Q: The target is a DUF1255 family protein from Bacteroidota: MFKLRRYHGDRVQSLTYEQNGEAASVGIMSPGEYEFGAMEKETTTVCSGEIAVKVGNETEWKTYKKGETFVVPSHTNFKMKVTGMSTYFCKYGE

The starting nanobody, numbered sequentially, is: EVQLVESGGGLVQPGRSLTLSCAASGFTFSNSHSGWYRQAPGKQRELVAAIDDEDLFYIDSVRGRFTISRDNAKNSIYLQMNSLRPEDTALYYCARRPPRGKDGGARIYWGQGTQVTVSS

Predicted complex (target, then binder):
């Protein structure tokens, strides 16, 4: 079973599911800048487009392209910024 | 605007007790997931105790010594800390958190923190 999640006035949407007891999601982002909080460690791979990320107290955006992965530690806020439609795959937990 | 205000910290001797309080405005604890976190100097912030709806969670090092509770009428959560040890020394934060597990879709809100120091 999967669950549709909608964020930021539907500009970000994801499908969240479990497989073999592990949580994951796939998502799509419209152009914009968004803030999220990670209660569990999040490991995110960009599937299409480009995503700029600031994790926690970082002051500089780091841009990730298709196939590249970034990590957000548990209990950490982060920002994502995209200038074109972008998609990602995210795994939750260690 | 979301605000969280912690109180109840202080300097105490090992073995003594403290009760921390956190009052919220801009949201209600009964409709949110919340918890207490702590950060010792030079260390990362760690979860101490959480309330997810009616479920309570504690890390192993405080289980049996600390108790988290919620008073919906006062829109507050509390942390009763008994049998305090020097390693419990930290800045303690109250937090509003996203739902556990599957969704990082909302940011975490932190209070300013209240200092707990356990020293002889």
């Amino acid at each position: 079973m999967f669950k549709l999640r909608r964020y930021h006035g539907d500009r970000v949407q994801s499908l969240t599911y479990e497989q073999n007891g592990e949580a994951a999601s796939v998502g799509i982002m419209s152009p914009g800048e968004y803030e999220f909080g990670a209660m569990e460690k999040e490991t995110t791979t960009v599937c299409s487009g480009e995503i700029a990320v600031k994790v926690g107290n970082e002051t500089e955006w780091k841009t990730y392209k298709k196939g590249e992965t970034f990590v957000v530690p548990s209990h950490t806020n982060f920002k994502m910024k995209v200038t074109g439609m972008s998609t990602y795959f995210c795994k939750y937990g260690e | 605007e979301v605000q969280l205000v912690e109180s109840g910290g202080g300097l105490v001797q090992p073995g003594r007790s403290l009760t921390l309080s956190c009052a919220a405005s801009g949201f209600t604890f009964s409709n949110s997931h919340s918890g207490w976190y702590r950060q010792a100097p030079g260390k990362q912030r760690e979860l101490v105790a959480a309330i997810d709806d009616e479920d309570l969670f504690y890390i192993d090092s405080v289980r049996g010594r600390f108790t988290i509770s919620r008073d919906n009428a006062k829109n507050s959560i509390y942390l009763q800390m008994n049998s305090l040890r020097p390693e419990d020394t930290a800045l303690y934060y109250c937090a509003r958190r996203p739902p556990r597990g599957k969704d990082g879709g909302a940011r975490i809100y932190w209070g300013q923190g209240t200092q707990v120091t356990v020293s002889s």

A: All structures and outcomes here are computed predictions, untested by experiment.

Q: What does D103K+G105T do in the binder's CDR3?

A: Asp103 forms a salt bridge with target Arg5 and hydrogen-bonds to target Tyr7, while Gly105 grazes target His8 and Glu35. Predicted binding is reduced, and the mutant has no reliable placement. Lysine may be repelled by Arg5, though either swap could be responsible.

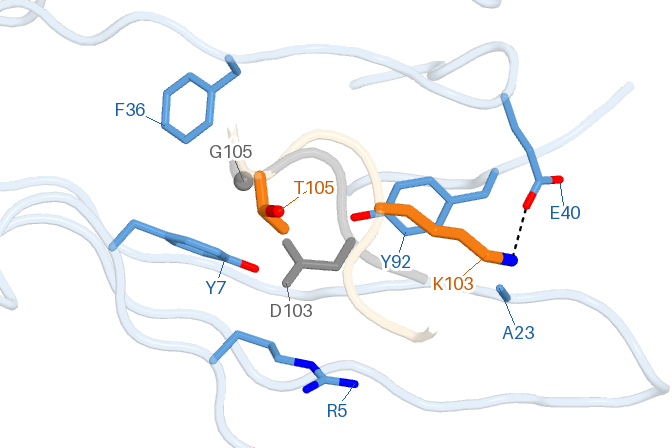
D103K+G105T near target Arg5 and Tyr7, with old side chains gray, new ones orange and target residues blue. Only one of the repeated predictions is pictured each time, with dashes for its possible hydrogen bonds; the description keeps to bonds found in a majority of the models.

Q: And P98L+A106P+R107I?

A: Pro98 rests on target Gly37 and Met39, Ala106 pairs backbones with Gly37, and Arg107 makes a salt bridge to target Glu35. The modelled interaction gets weaker, with no dependable pose. Plausibly, proline's missing amide hydrogen spoils the pairing and isoleucine cannot replace the charge.

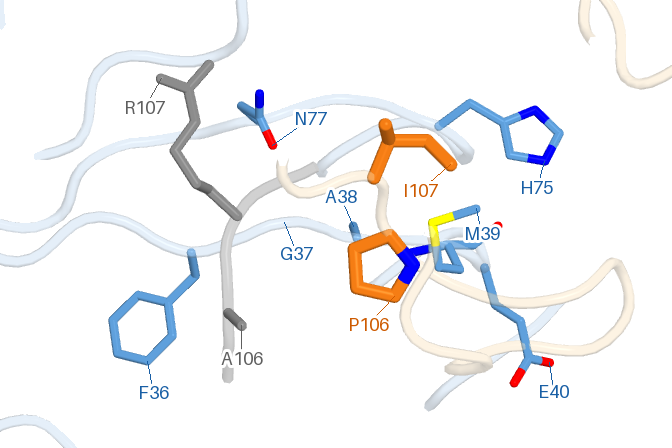
A106P+R107I overlaid on the parent's pose, near target Gly37 and Asn77.

Q: What about G101T+K102S+G105S?

A: Gly101 and Lys102 only brush target Tyr92, and Gly105 is similarly peripheral. Predicted binding is improved, and this becomes the parent sequence. In a shifted pose, Thr101 hydrogen-bonds to target Arg6's backbone, Ser102 pairs backbones with target Arg6 and His8, and Ser105 bonds to target Glu35. Ala106 settles against target Tyr7 and Phe36, while Asp103 stops leaning on Tyr7. The added backbone pairing probably helps, but no swap can be credited alone.

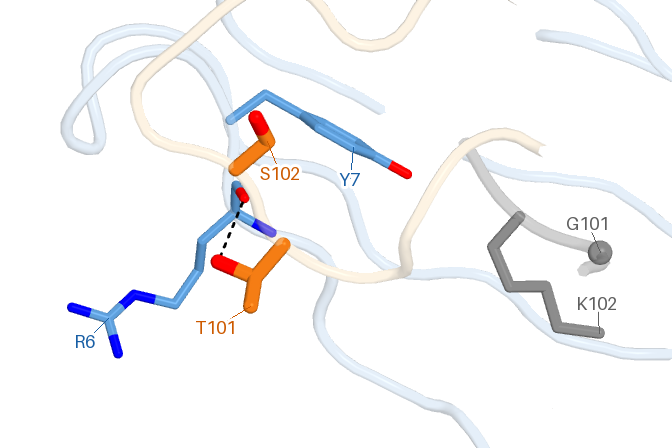
G101T+K102S by target Arg6 and Tyr7, with the old binder overlaid on the new pose.

Q: How does R107H fare?

A: Arg107 lies against target Glu35 and Asn77, pairing with the glutamate's charge. The mutant is far less likely to bind, by the model, and its position is uncertain. Histidine, shorter and mostly neutral, presumably cannot sustain the salt bridge.

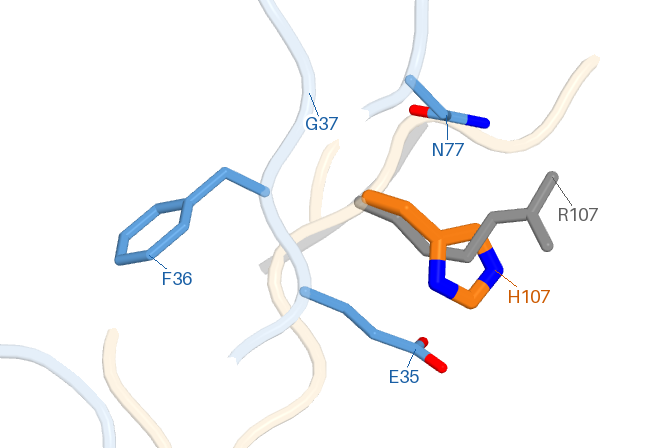
R107H beside target Glu35 and Asn77.

Q: What happens with D103V+A106G?

A: Asp103 now just skims target His8 and Gly9. Ala106 sits against target Tyr7 and Phe36 and pairs backbones with target Glu35 and Gly37. Predicted binding is weaker. Val103 hardly engages, and Gly106 keeps only the Gly37 bond, suggesting that alanine's methyl group helps seat the loop.

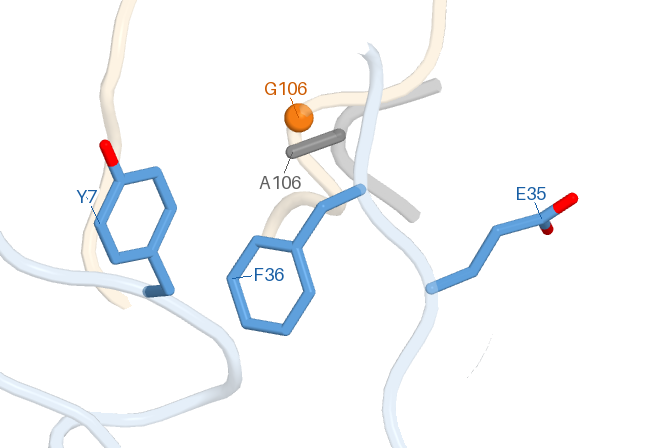
A106G near target Tyr7, Glu35 and Phe36.

Q: And S102R+D103S+R107H?

A: Ser102 bonds to the target backbone at Arg6 and His8, Asp103 makes glancing contact, and Arg107 holds target Glu35. These swaps are predicted to weaken binding greatly, leaving no trustworthy pose. R107H is so costly alone that little can be inferred about the others.

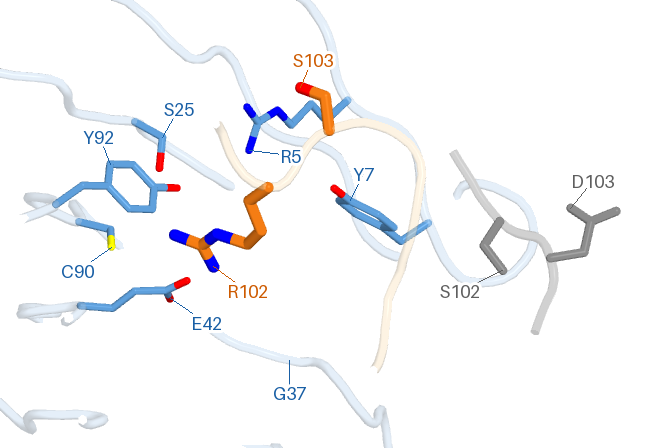
S102R+D103S overlaid on the parent's pose, near target Arg5 and Tyr7.

Q: What does S105R do?

A: Ser105 hydrogen-bonds to target Glu35. With arginine, the modelled interaction gets weaker. Despite the nearby acid, Arg105 finds no lasting contact, perhaps because it is too long for this spot.

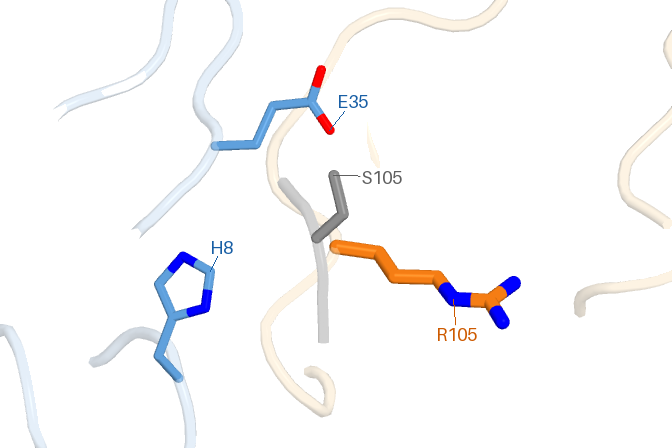
S105R near target His8 and Glu35.

Q: How about S102F+A106M?

A: Both old residues bond to the target backbone, and Ala106 also nestles against target Tyr7 and Phe36. Predicted binding is reduced. The pose moves, Phe102 disengages and Met106 retains only its bond to target Gly37, although binder Tyr37 gains one to target His75. The larger side chains probably obstruct close backbone pairing.

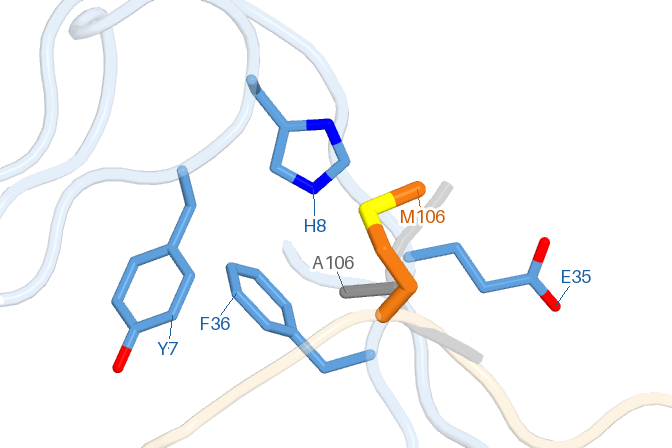
A106M beside target Tyr7 and Phe36.

Q: And P98G+S105P?

A: Pro98 contacts target Gly37 and Met39, and Ser105 bonds to target Glu35. By the model, this mutant is more likely to bind, so it becomes the parent sequence. Gly98 has no stable contact and Pro105 only grazes target His8 and Glu35, while the binder's framework Tyr37 gains a hydrogen bond to target His75. The local contacts do not explain the gain; a more suitable loop shape might.

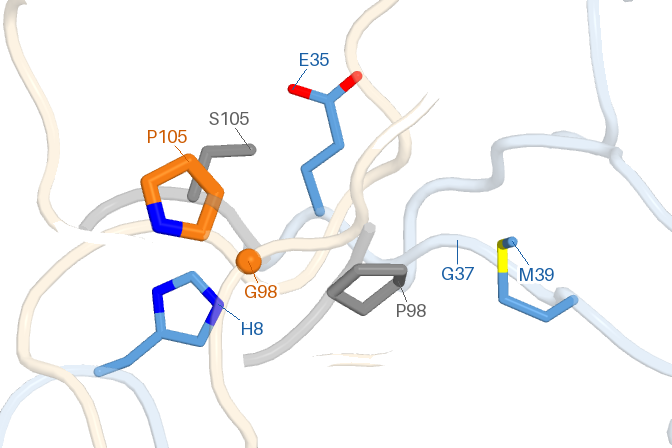
P98G+S105P with target His8, Glu35, Gly37 and Met39.

Q: What about H33K+G98P?

A: His33, in CDR1, leans on target Met39, while Gly98 has no regular partner. Predicted binding is weaker. Lys33 keeps that contact and adds a salt bridge to target Glu40, and Pro98 makes no lasting contact. Proline may constrain the loop unfavorably, but its effect is not isolated.

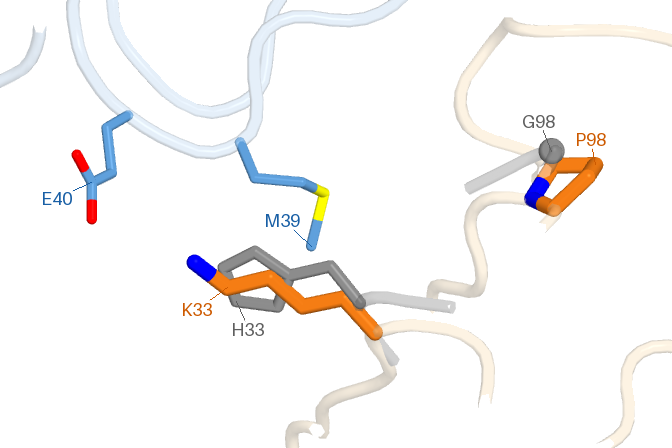
H33K+G98P near target Met39 and Glu40.

Q: How does R100K+D103A+I108W fare?

A: Arg100 lies against target Tyr7 and the like-charged Arg5, and Asp103 remains marginal. Ile108 fits among target Gly37, Met39, His75 and Asn77, with a backbone hydrogen bond to Asn77. The modelled interaction gets much weaker, and no clear pose emerges. Tryptophan may be too bulky for that niche, though the other swaps could contribute.

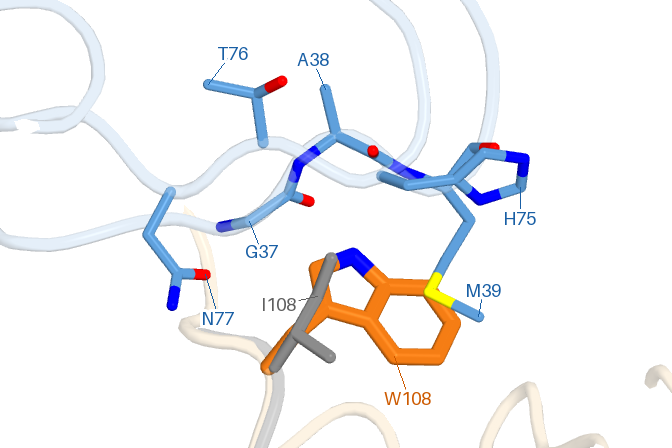
I108W overlaid on the parent's pose, among target Gly37, Met39 and His75.

Q: And P99I+P105N+R107Q?

A: Pro99 has no steady partner, Pro105 touches lightly, and Arg107 supplies the salt bridge to target Glu35. Predicted binding is sharply reduced. Ile99 and Asn105 add little, and Gln107 offers Glu35 only a hydrogen bond. Binder Arg100 leaves target Arg5, while binder Gly104 gains a bond to target His8. As with R107H, the lost charge is the likeliest cause.

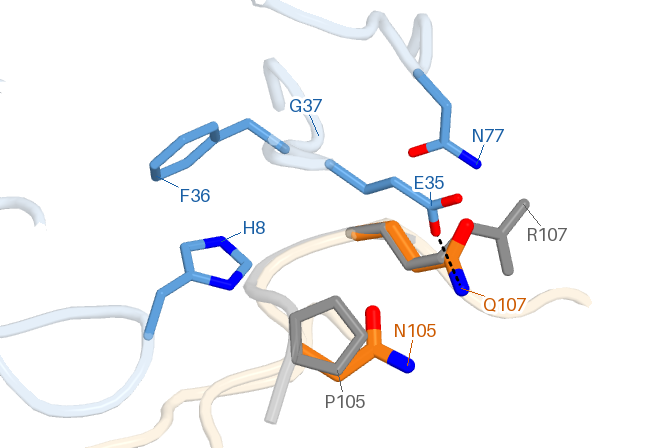
P105N+R107Q near target His8, Glu35 and Asn77.

Q: What does D103Q do?

A: Asp103 brushes target His8 and Gly9. The swap is predicted to weaken binding. Gln103 touches the same residues just as lightly, and binder Pro105 now rests on target Glu35, so the contacts leave the loss unexplained.

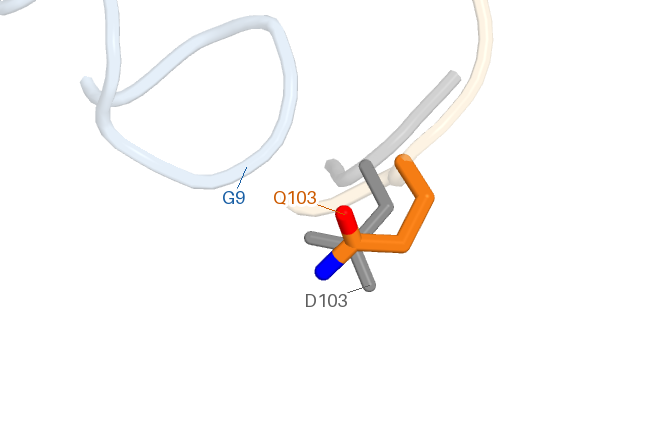
D103Q beside target Gly9.

Q: How about D53Y+R100W+D103N?

A: Asp53, in CDR2, grazes target Lys3, Arg100 lies on target Arg5 and Tyr7, and Asp103 skims target His8 and Gly9. Predicted binding is essentially unchanged, and the parent sequence stays. Tyr53 has no stable contact, Trp100 rests on Arg5 and pairs backbones with target Arg6, and Asn103 bonds to Gly9's backbone. Gains and losses may cancel.

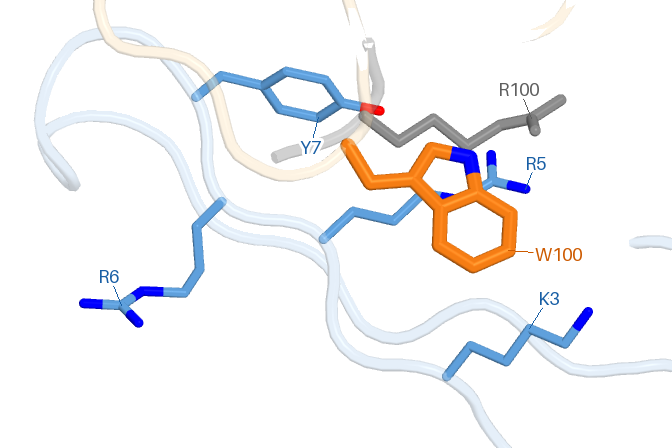
R100W near target Arg5, Arg6 and Tyr7.

Q: And T101G?

A: In this parent sequence, Thr101 scarcely reaches target Arg6. The modelled interaction gets stronger, and the swap is carried forward. Gly101 pairs backbones with Arg6, probably helped by glycine's flexibility. This suggests that threonine was not behind the earlier gain.

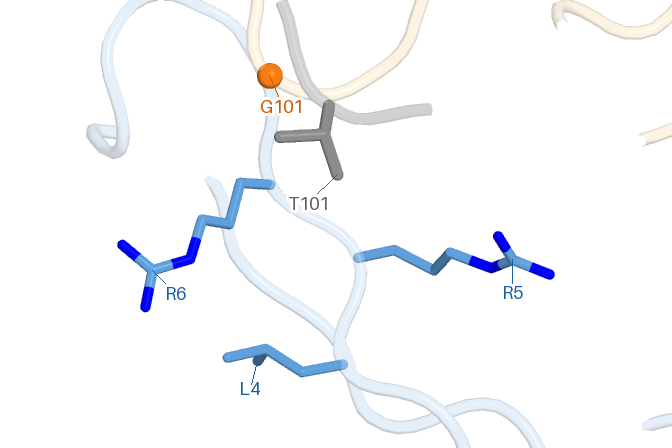
T101G beside target Arg5 and Arg6.

Q: What happens with P105S+I108N?

A: Pro105 brushes target His8 and Glu35, while Ile108 sits against target Gly37, Met39 and His75. Predicted binding is far weaker, with no settled pose. An earlier parent tolerates Ser105, so the likelier cause is polar asparagine replacing a hydrophobic contact.

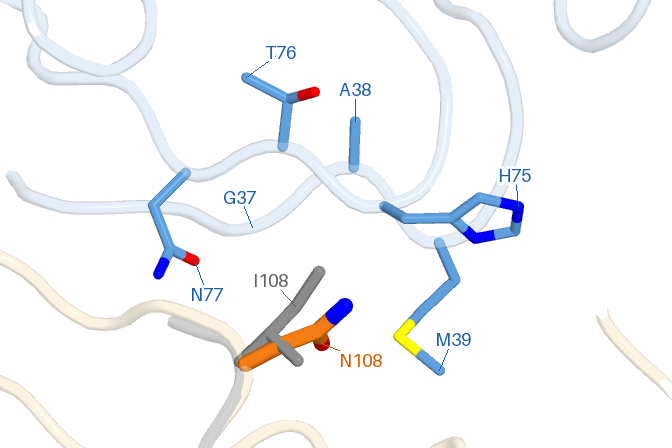
I108N overlaid on the parent's pose, among target Gly37, Met39 and His75.

Q: And H33L+S34F?

A: His33 contacts target Met39, and its CDR1 neighbor Ser34 has no consistent partner. The mutant is less likely to bind, by the model. Leu33 still meets Met39, and Phe34 grazes it. Binder Tyr37 trades its bond to target His75 for one to Met39's backbone, and binder Asp52 gains a salt bridge to target Arg5. Losing the His75 bond may outweigh these additions.

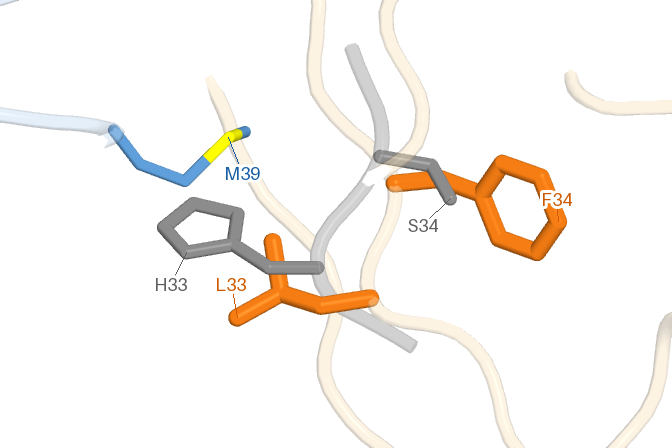
H33L+S34F beside target Met39.

Q: Which design comes out best overall?

A: The T101G mutant, which differs from the start by P98G+K102S+G105P. Its predicted binding is far stronger than the start's, and its interface is confidently modelled.

Its sequence is: EVQLVESGGGLVQPGRSLTLSCAASGFTFSNSHSGWYRQAPGKQRELVAAIDDEDLFYIDSVRGRFTISRDNAKNSIYLQMNSLRPEDTALYYCARRGPRGSDGPARIYWGQGTQVTVSS

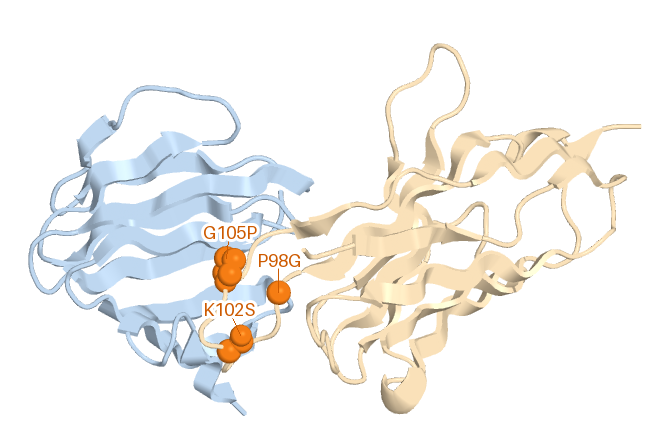
The final complex, with the target pale blue, the binder pale orange and side chains that differ from the start as orange spheres.

Q: What does this target want from a binder?

A: The predictions favor a CDR3 that pairs its backbone with two stretches of the target, using small residues. Binder Gly101 and Ser102 meet target Arg6, His8 and Gly9. Binder Ala106 bonds to target Glu35 and Gly37 while fitting against target Tyr7 and Phe36. Beside it, binder position 107 is best as a long, positive arginine for Glu35, and 108 as a medium-sized hydrophobic isoleucine against target Met39 and His75.

Binder Gly98 and Pro105 are favored together, possibly for loop shape. Around them, binder His33 and Arg97 cover target Met39, binder Tyr37 and Trp110 meet target His75, and binder Asp53 pairs with target Arg5.

The predictions argue against replacing binder Arg107, making 108 polar or very bulky, crowding 102, 105 or 106, or removing Ala106's methyl group. Binder Asp103 is also worth keeping despite its sparse contacts, and an extra salt bridge elsewhere does not guarantee stronger predicted binding.